# Reading an Interface One Replacement at a Time: A Minibinder on Shikimate Kinase

The surface to picture is a run of target helices with a loop at one edge. Greasy side chains lie along it, with lysines on one side and acidic residues on the other. It belongs to a bacterial shikimate kinase, an enzyme of the pathway that leads to aromatic amino acids. The binder is a small protein that covers this surface with three strands.

Target, shikimate kinase: MEQKNLVITGLMGSGKTTLGKLVAKKLNRDFVDTDEYLVTKFGSAADILNQPDGDDLFRLTEEKVALDLSKERNLVISTGGRFMLNQRNIDLMRENGKIYCLQADLSEIVNRLIASSGETYRPRFAKAENKLELMEWLEKQSAPYYSQFKKIDTSGRPTEEISSEIVNLFESQN

Starting binder: MPLSPEQREFIRLLREAARGAGLPLAHVDISPRGAMLIEFPDGDVVNLHAPPERQERARKEPEAMAEIVEEIRERLRAR

The predicted pose of the binder on its target:
Amino acid sequence: MEQKNLVITGLMGSGKTTLGKLVAKKLNRDFVDTDEYLVTKFGSAADILNQPDGDDLFRLTEEKVALDLSKERNLVISTGGRFMLNQRNIDLMRENGKIYCLQADLSEIVNRLIASSGETYRPRFAKAENKLELMEWLEKQSAPYYSQFKKIDTSGRPTEEISSEIVNLFESQN
Amino acid sequence: MPLSPEQREFIRLLREAARGAGLPLAHVDISPRGAMLIEFPDGDVVNLHAPPERQERARKEPEAMAEIVEEIRERLRAR
């Protein structure tokens, strides 16, 4: 029997990749990060954005990633920070998948990002003078899109509990 | 964003010209300002820029379309 993809989205620092990998392990599924997929197939985001009309090209590239992954089955997918700020990508991911949006207190997200800054380079976050205001702005920009998704609160919870909740919800909705 | 009728006609003619030149295209998409993403049957990808004025010339003039097909080939070889 065909099984839908399990898609995990949310703001940067919300734990998408960490939880996505744990969920994929629990389900014995392959894991795909859309940012990693994009770089492997199309090259670095910086190179794309440096092309003429690079913002447009990057949007087309993310749409192609969504199209490619919409044809796959039985994946756990974590999305890049801007990937789901595009209704076409949402529709493609939803056609053959279930979408869960991670939610956490923004101050907790900021603290996680500061604590992990040497592990992942995030230049926009690194350069921001007021990191909480940046995260508030990003939350506001994403709200019209993220309002469509089932929310999973992650604040103050261990990842084992959250990953089990996601697996249980996914299995009950299939 | 849905493609305009002009963009759809441009893509149709581009695919025909590319096929005739031995360069079949598996996926073609274009932004309103002319950023293009092209995928080949083997999964290779290239990008290029064809603004609306270039698209219009290519819809009307076979030589202008051939220039775009040759640019696609050159970018594929440069990868």

The structures and outcomes here are all computed: each result is a predicted shift in binding, and nothing was measured.

In the starting model, binder Leu37 sits centrally, against target Phe42, Leu60 and Lys64. Binder Glu39 forms salt bridges with target Lys41 and Lys64, while binder Arg33 does the same with target Asp53 and Asp56. Each step below alters the best design so far, which changes only when a replacement improves on it.

## Step 1: Ala35Thr

Ala35 is on the binder's second strand. Does Ala35Thr do anything to binding at all?

Result: Yes, it is predicted to weaken it, so the starting design stays. Ala35 rests on target Asp56 and Leu57. Thr35 keeps both and adds Leu60, but nearby binder residues lose ground: Arg33 no longer packs against Asp53, Val45 against Lys41, or His49 against Pro52. Perhaps the larger side chain costs more around it than it gains.

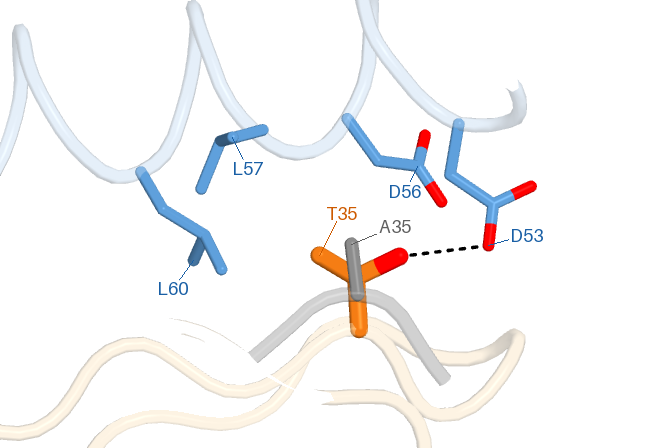
Ala35Thr with target Asp53, Asp56, Leu57 and Leu60; old side chain gray, new one orange, target residues blue. These views use one predicted model apiece and draw its polar contacts as dashes; only those that persist from model to model count as bonds in the text.

## Step 2: Asp29Arg

Asp29, on the first strand, touches target Leu60, pairs with target Arg88 and lies near target Glu63, a like charge. Is Asp29Arg a neutral change as far as binding goes?

Result: No, it is predicted to be detrimental, and the best design so far is unchanged. Arg29 still packs on Leu60 and reaches Lys64, but the pairing with Arg88 is gone. Binder Glu39 also loses its salt bridge with Lys41. A likely reason is that a positive charge is poorly placed beside the target's Lys64.

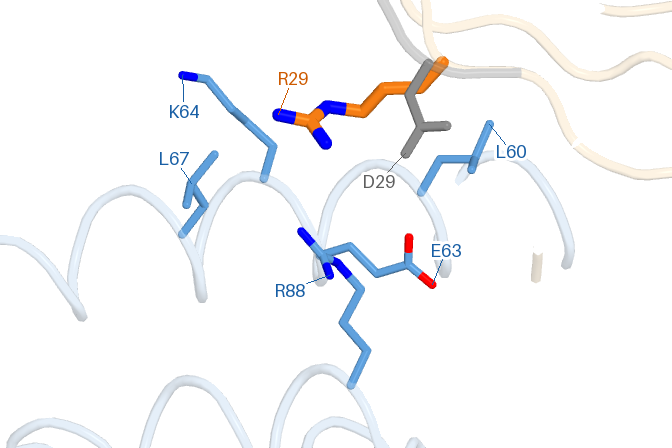
Asp29Arg with target Leu60, Glu63, Lys64, Leu67 and Arg88.

## Step 3: Asp44Arg

Asp44 is on the third strand and has no steady contact with the target. Does the Asp44Arg variant hold on to the target more tightly?

Result: Seemingly yes; the prediction is a plain improvement, and Arg44 is carried forward. Yet Arg44 makes no steady contact either, so the contacts don't explain the gain.

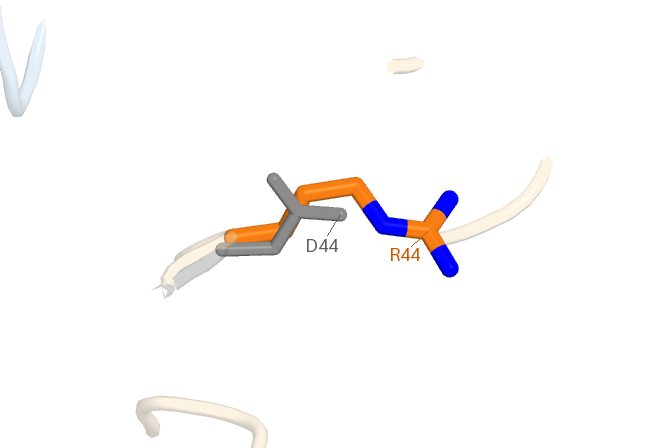
Asp44Arg, with no target residue close enough to be drawn.

## Step 4: His27Tyr

His27, on the first strand, packs against target Lys64. What's His27Tyr likely to do to binding?

Result: Likely diminish it, and by a wide margin in the prediction; His27 stays. The model cannot settle on a trustworthy placement for this variant, so there are no new contacts to read. Tyrosine is a plausible partner for a lysine, and nothing in the old contacts explains the failure.

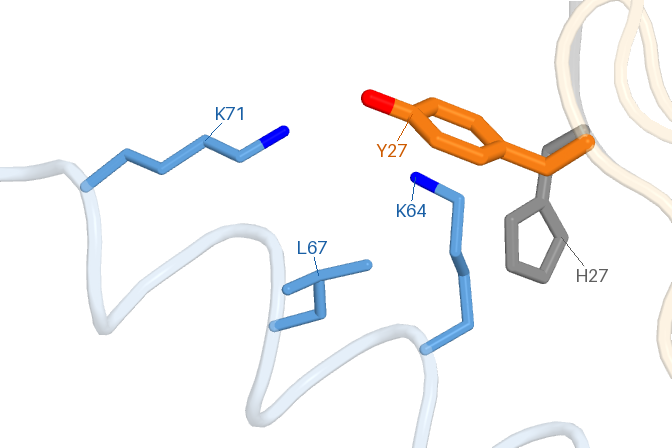
His27Tyr laid onto the earlier design's pose, with target Lys64, Leu67 and Lys71.

## Step 5: His27Tyr with Val45Thr

The same tyrosine now comes with a second replacement. Val45, on the third strand, packs on target Lys41 and Phe42. Could you give me your best estimate of whether the pair strengthens, weakens or preserves binding to the target?

Result: Weakens, by this computed estimate, and heavily; neither replacement is kept. Again the binder's placement is uncertain. His27Tyr alone fared just as badly, so this pair says little about Val45Thr.

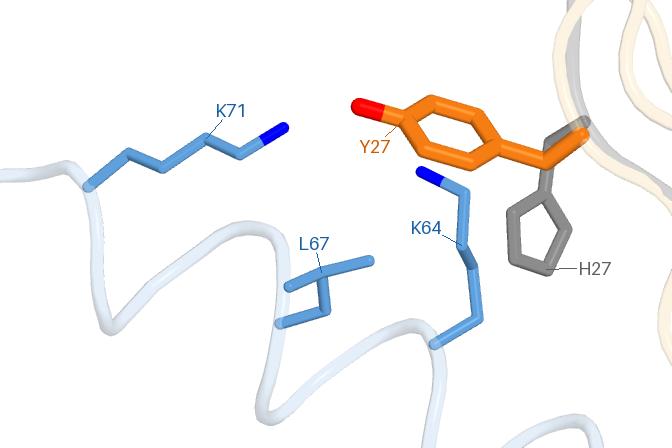
His27Tyr, from the pair, laid onto the earlier design's pose, with target Lys64, Leu67 and Lys71.

## Step 6: Asn47Ala

Asn47, on the third strand, packs on target Leu57. Does Asn47Ala do anything to binding at all?

Result: Yes, it is predicted to weaken it, and Asn47 stays. Ala47 still touches Leu57, and binder Leu37 even gains contact with Leu57 and Thr61. The listed contacts therefore don't account for the loss; the missing polar group may matter in a way they don't show.

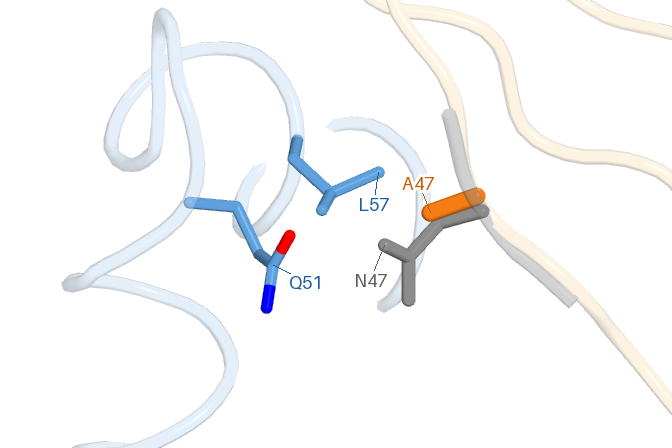
Asn47Ala with target Gln51 and Leu57.

## Step 7: His27Tyr with Ala50Val

Tyrosine is tried at position 27 once more, now with Ala50Val in a binder loop that has no steady contact with the target. Is this pair a neutral change as far as binding goes?

Result: No, it is predicted to be beneficial, and both replacements join Arg44 in the best design so far. Tyr27 packs on target Lys64, as His27 did, and also on Leu67, a contact that suits its broad aromatic ring. Leu37 gives up Leu60. Since His27Tyr failed without Ala50Val, the valine appears to make the difference here, though it touches nothing on the target and the contacts don't say how.

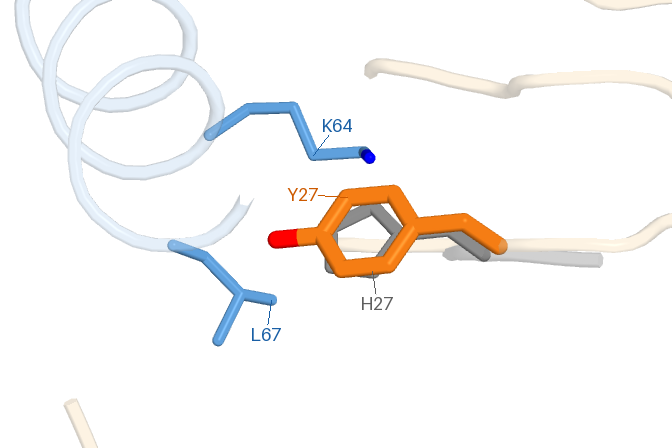
His27Tyr, from the pair with Ala50Val, with target Lys64 and Leu67.

## Step 8: Val45Thr

With Tyr27 and Val50 in place, Val45 still packs on target Lys41 and Phe42. Does the Val45Thr variant hold on to the target more tightly?

Result: Seemingly not; its grip is predicted to loosen greatly, and Val45 stays. The binder settles in a different pose, where Thr45 has no steady contact. Threonine is similar in size but more polar, which may make it a weaker partner for Phe42.

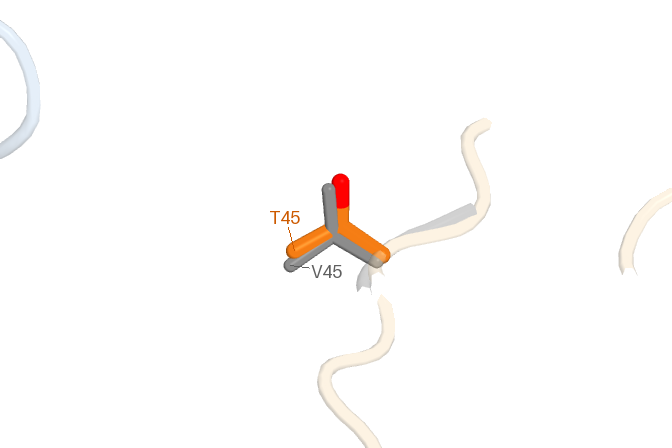
Val45Thr, with the old binder laid onto the new pose; no target residue is close enough to be drawn.

## Step 9: Met1Ser

Met1 begins the chain, in a loop without steady contact with the target. What's Met1Ser likely to do to binding?

Result: Likely diminish it, with a large predicted loss; Met1 stays. The variant has no reliable modelled placement. Because Met1 was not holding the target, the contacts offer no explanation.

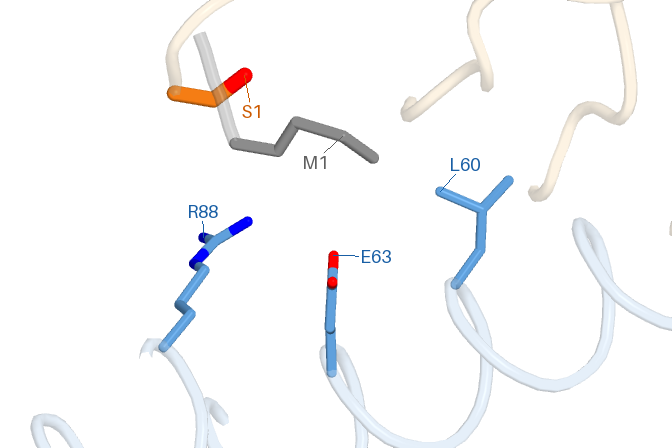
Met1Ser laid onto the earlier design's pose, with target Leu60, Glu63 and Arg88.

## Step 10: Glu39Tyr with His49Ile

Glu39, on the second strand, bridges target Lys41 and Lys64, though target Asp68 is a like charge nearby. His49, on the third strand, packs on target Pro52 and Asp53 and hydrogen-bonds to Asp53. Could you give me your best estimate of whether this pair strengthens, weakens or preserves binding to the target?

Result: Weakens, by this computed estimate, and by a large margin; both originals stay. The placement becomes unreliable. Tyrosine cannot replace glutamate's negative charge, nor isoleucine histidine's polar contact, but the pair doesn't show which loss matters more.

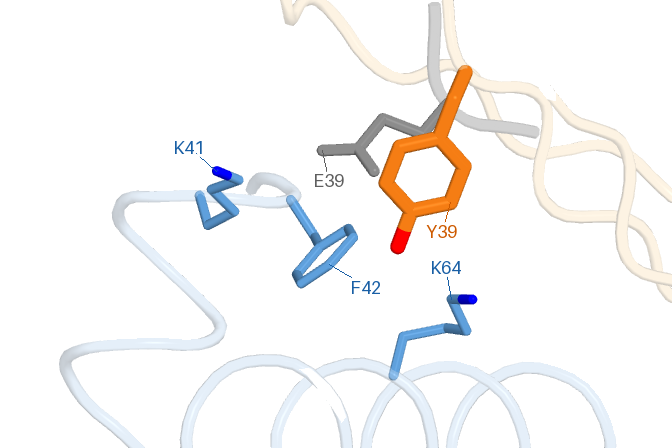
Glu39Tyr, from the pair, with target Lys41, Phe42 and Lys64.

## Step 11: Asp29Asn

In the best design so far, Asp29 packs on target Leu60 and sits near target Glu63; its earlier pairing with Arg88 is no longer seen. Does Asp29Asn do anything to binding at all?

Result: Yes, it is predicted to strengthen it, and Asn29 is carried forward. The contact with Leu60 remains while the like charge facing Glu63 disappears. Removing that repulsion is the likely reason, since asparagine is close to aspartate in size but neutral.

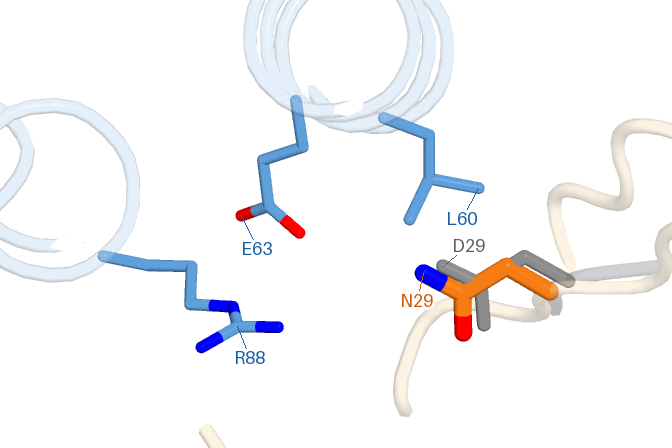
Asp29Asn with target Leu60, Glu63 and Arg88.

## Step 12: Val45Thr

The same replacement returns, now with Asn29 present. Is Val45Thr a neutral change as far as binding goes?

Result: Yes, it is predicted to be neutral, so Val45 stays. Thr45 keeps target Phe42 and loses Lys41. The remaining contact may be enough here, whereas in step 8 the whole pose moved.

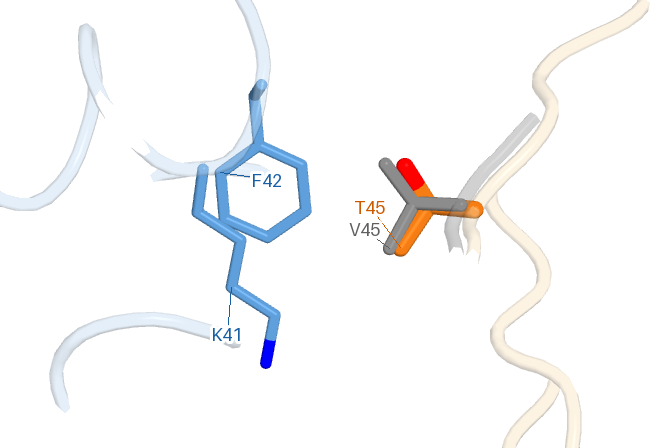
Val45Thr, in the Asn29 background, with target Lys41 and Phe42.

## Step 13: Met36Leu with Glu39Trp

Met36, on the second strand, only grazes target Leu57 and Leu60; Glu39 still bridges Lys41 and Lys64. Does the variant with both replacements hold on to the target more tightly?

Result: Seemingly not; its grip is predicted to loosen greatly, and neither is kept. Trp39 packs on Lys41, Phe42 and Lys64, but both salt bridges are gone. Leu36 has no steady contact, and Arg33, Ala35 and Leu37 each lose a packing contact. The lost charge at position 39 is a likely contributor, though the two replacements aren't separated.

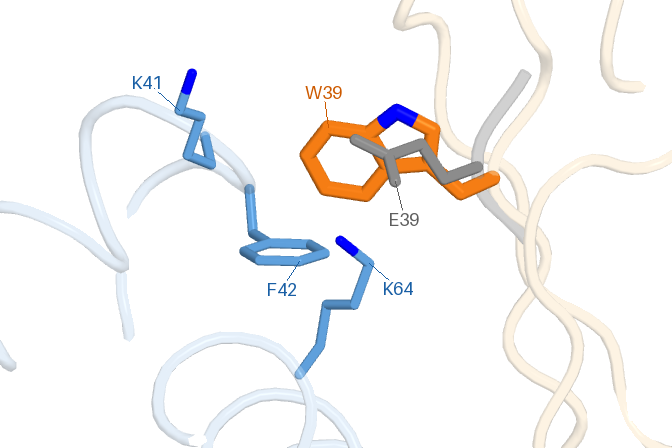
Glu39Trp, from the pair, with target Lys41, Phe42 and Lys64.

## Step 14: Val45Thr with Glu70Arg

Glu70 is on the binder's third helix, without steady contact with the target. What's this pair likely to do to binding?

Result: Likely nothing, according to the prediction, and the best design so far stands. Thr45 again keeps Phe42 but not Lys41, and Arg70 touches nothing steadily. Val45Thr alone was also neutral, so reversing the charge at position 70 adds no visible effect.

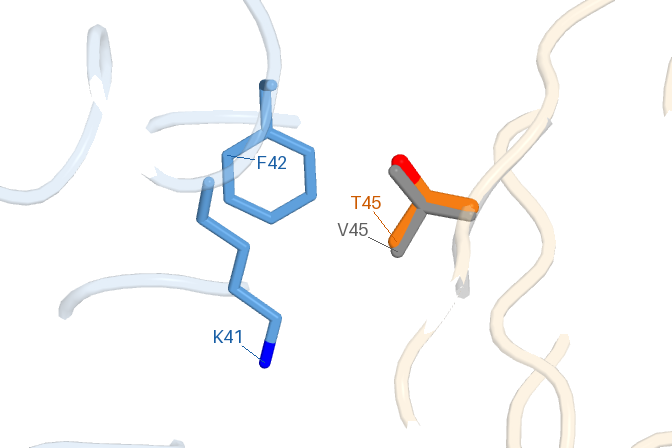
Val45Thr, from the pair with Glu70Arg, with target Lys41 and Phe42.

## Step 15: Tyr27Ala

Tyr27 packs on target Lys64 and Leu67. Could you give me your best estimate of whether Tyr27Ala strengthens, weakens or preserves binding to the target?

Result: Weakens, by this computed estimate, and strongly; Tyr27 stays. The model loses a dependable placement. Alanine is too small to replace the ring's contacts, which is the likely reason.

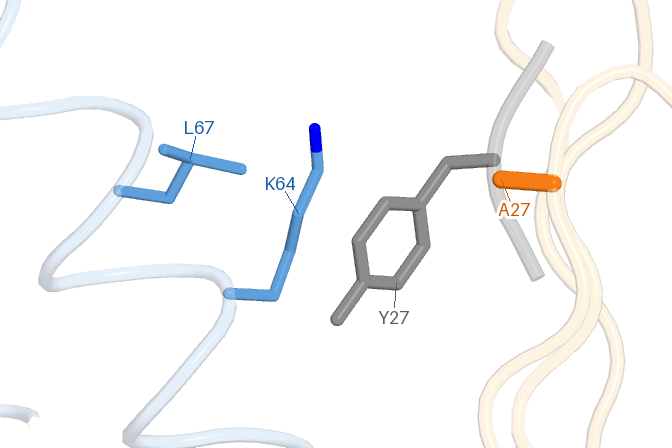
Tyr27Ala with target Lys64 and Leu67.

## The design that comes out on top

The best design overall carries Tyr27, Asn29, Arg44 and Val50. It is predicted to bind far better than the starting design, with a confidently modelled interface.

Final binder: MPLSPEQREFIRLLREAARGAGLPLAYVNISPRGAMLIEFPDGRVVNLHVPPERQERARKEPEAMAEIVEEIRERLRAR

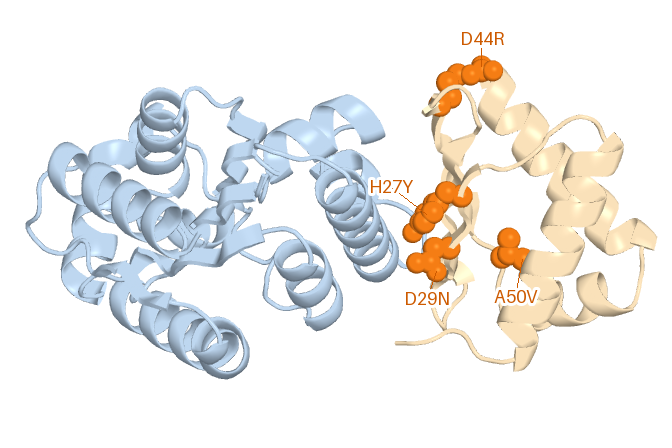
The whole final complex, target pale blue and binder pale orange, with the side chains that differ from the start as orange spheres.

## What this target wants from a binder

The predictions favor an aromatic side chain at binder position 27, against target Lys64 and Leu67. Tyrosine succeeds there only alongside Val50, and cutting it back to alanine is costly. Next to it, position 29 favors a small, neutral, polar residue: asparagine keeps Leu60 without setting a negative charge by Glu63 or a positive one by Lys64.

Position 39 favors the negative charge of glutamate between Lys41 and Lys64. Both aromatic substitutes do badly, though each came with another replacement. Arg33 answers Asp53 and Asp56 with the opposite charge and, like Leu37 at the greasy center, was never varied, so their importance is read from contacts alone.

Position 35 favors small alanine over threonine, and position 47 favors asparagine over alanine. Position 45 accepts valine or threonine once Asn29 is present, but threonine was harmful before that. His49 looks useful beside Pro52 and Asp53, though it was only tested together with Glu39.

What to avoid is mismatched charge near Glu63 and Lys64, and added bulk at position 35. Residues away from the interface deserve care too: Arg44, Val50 and Met1 all matter in the predictions without steady contact with the target, for reasons the contacts leave open.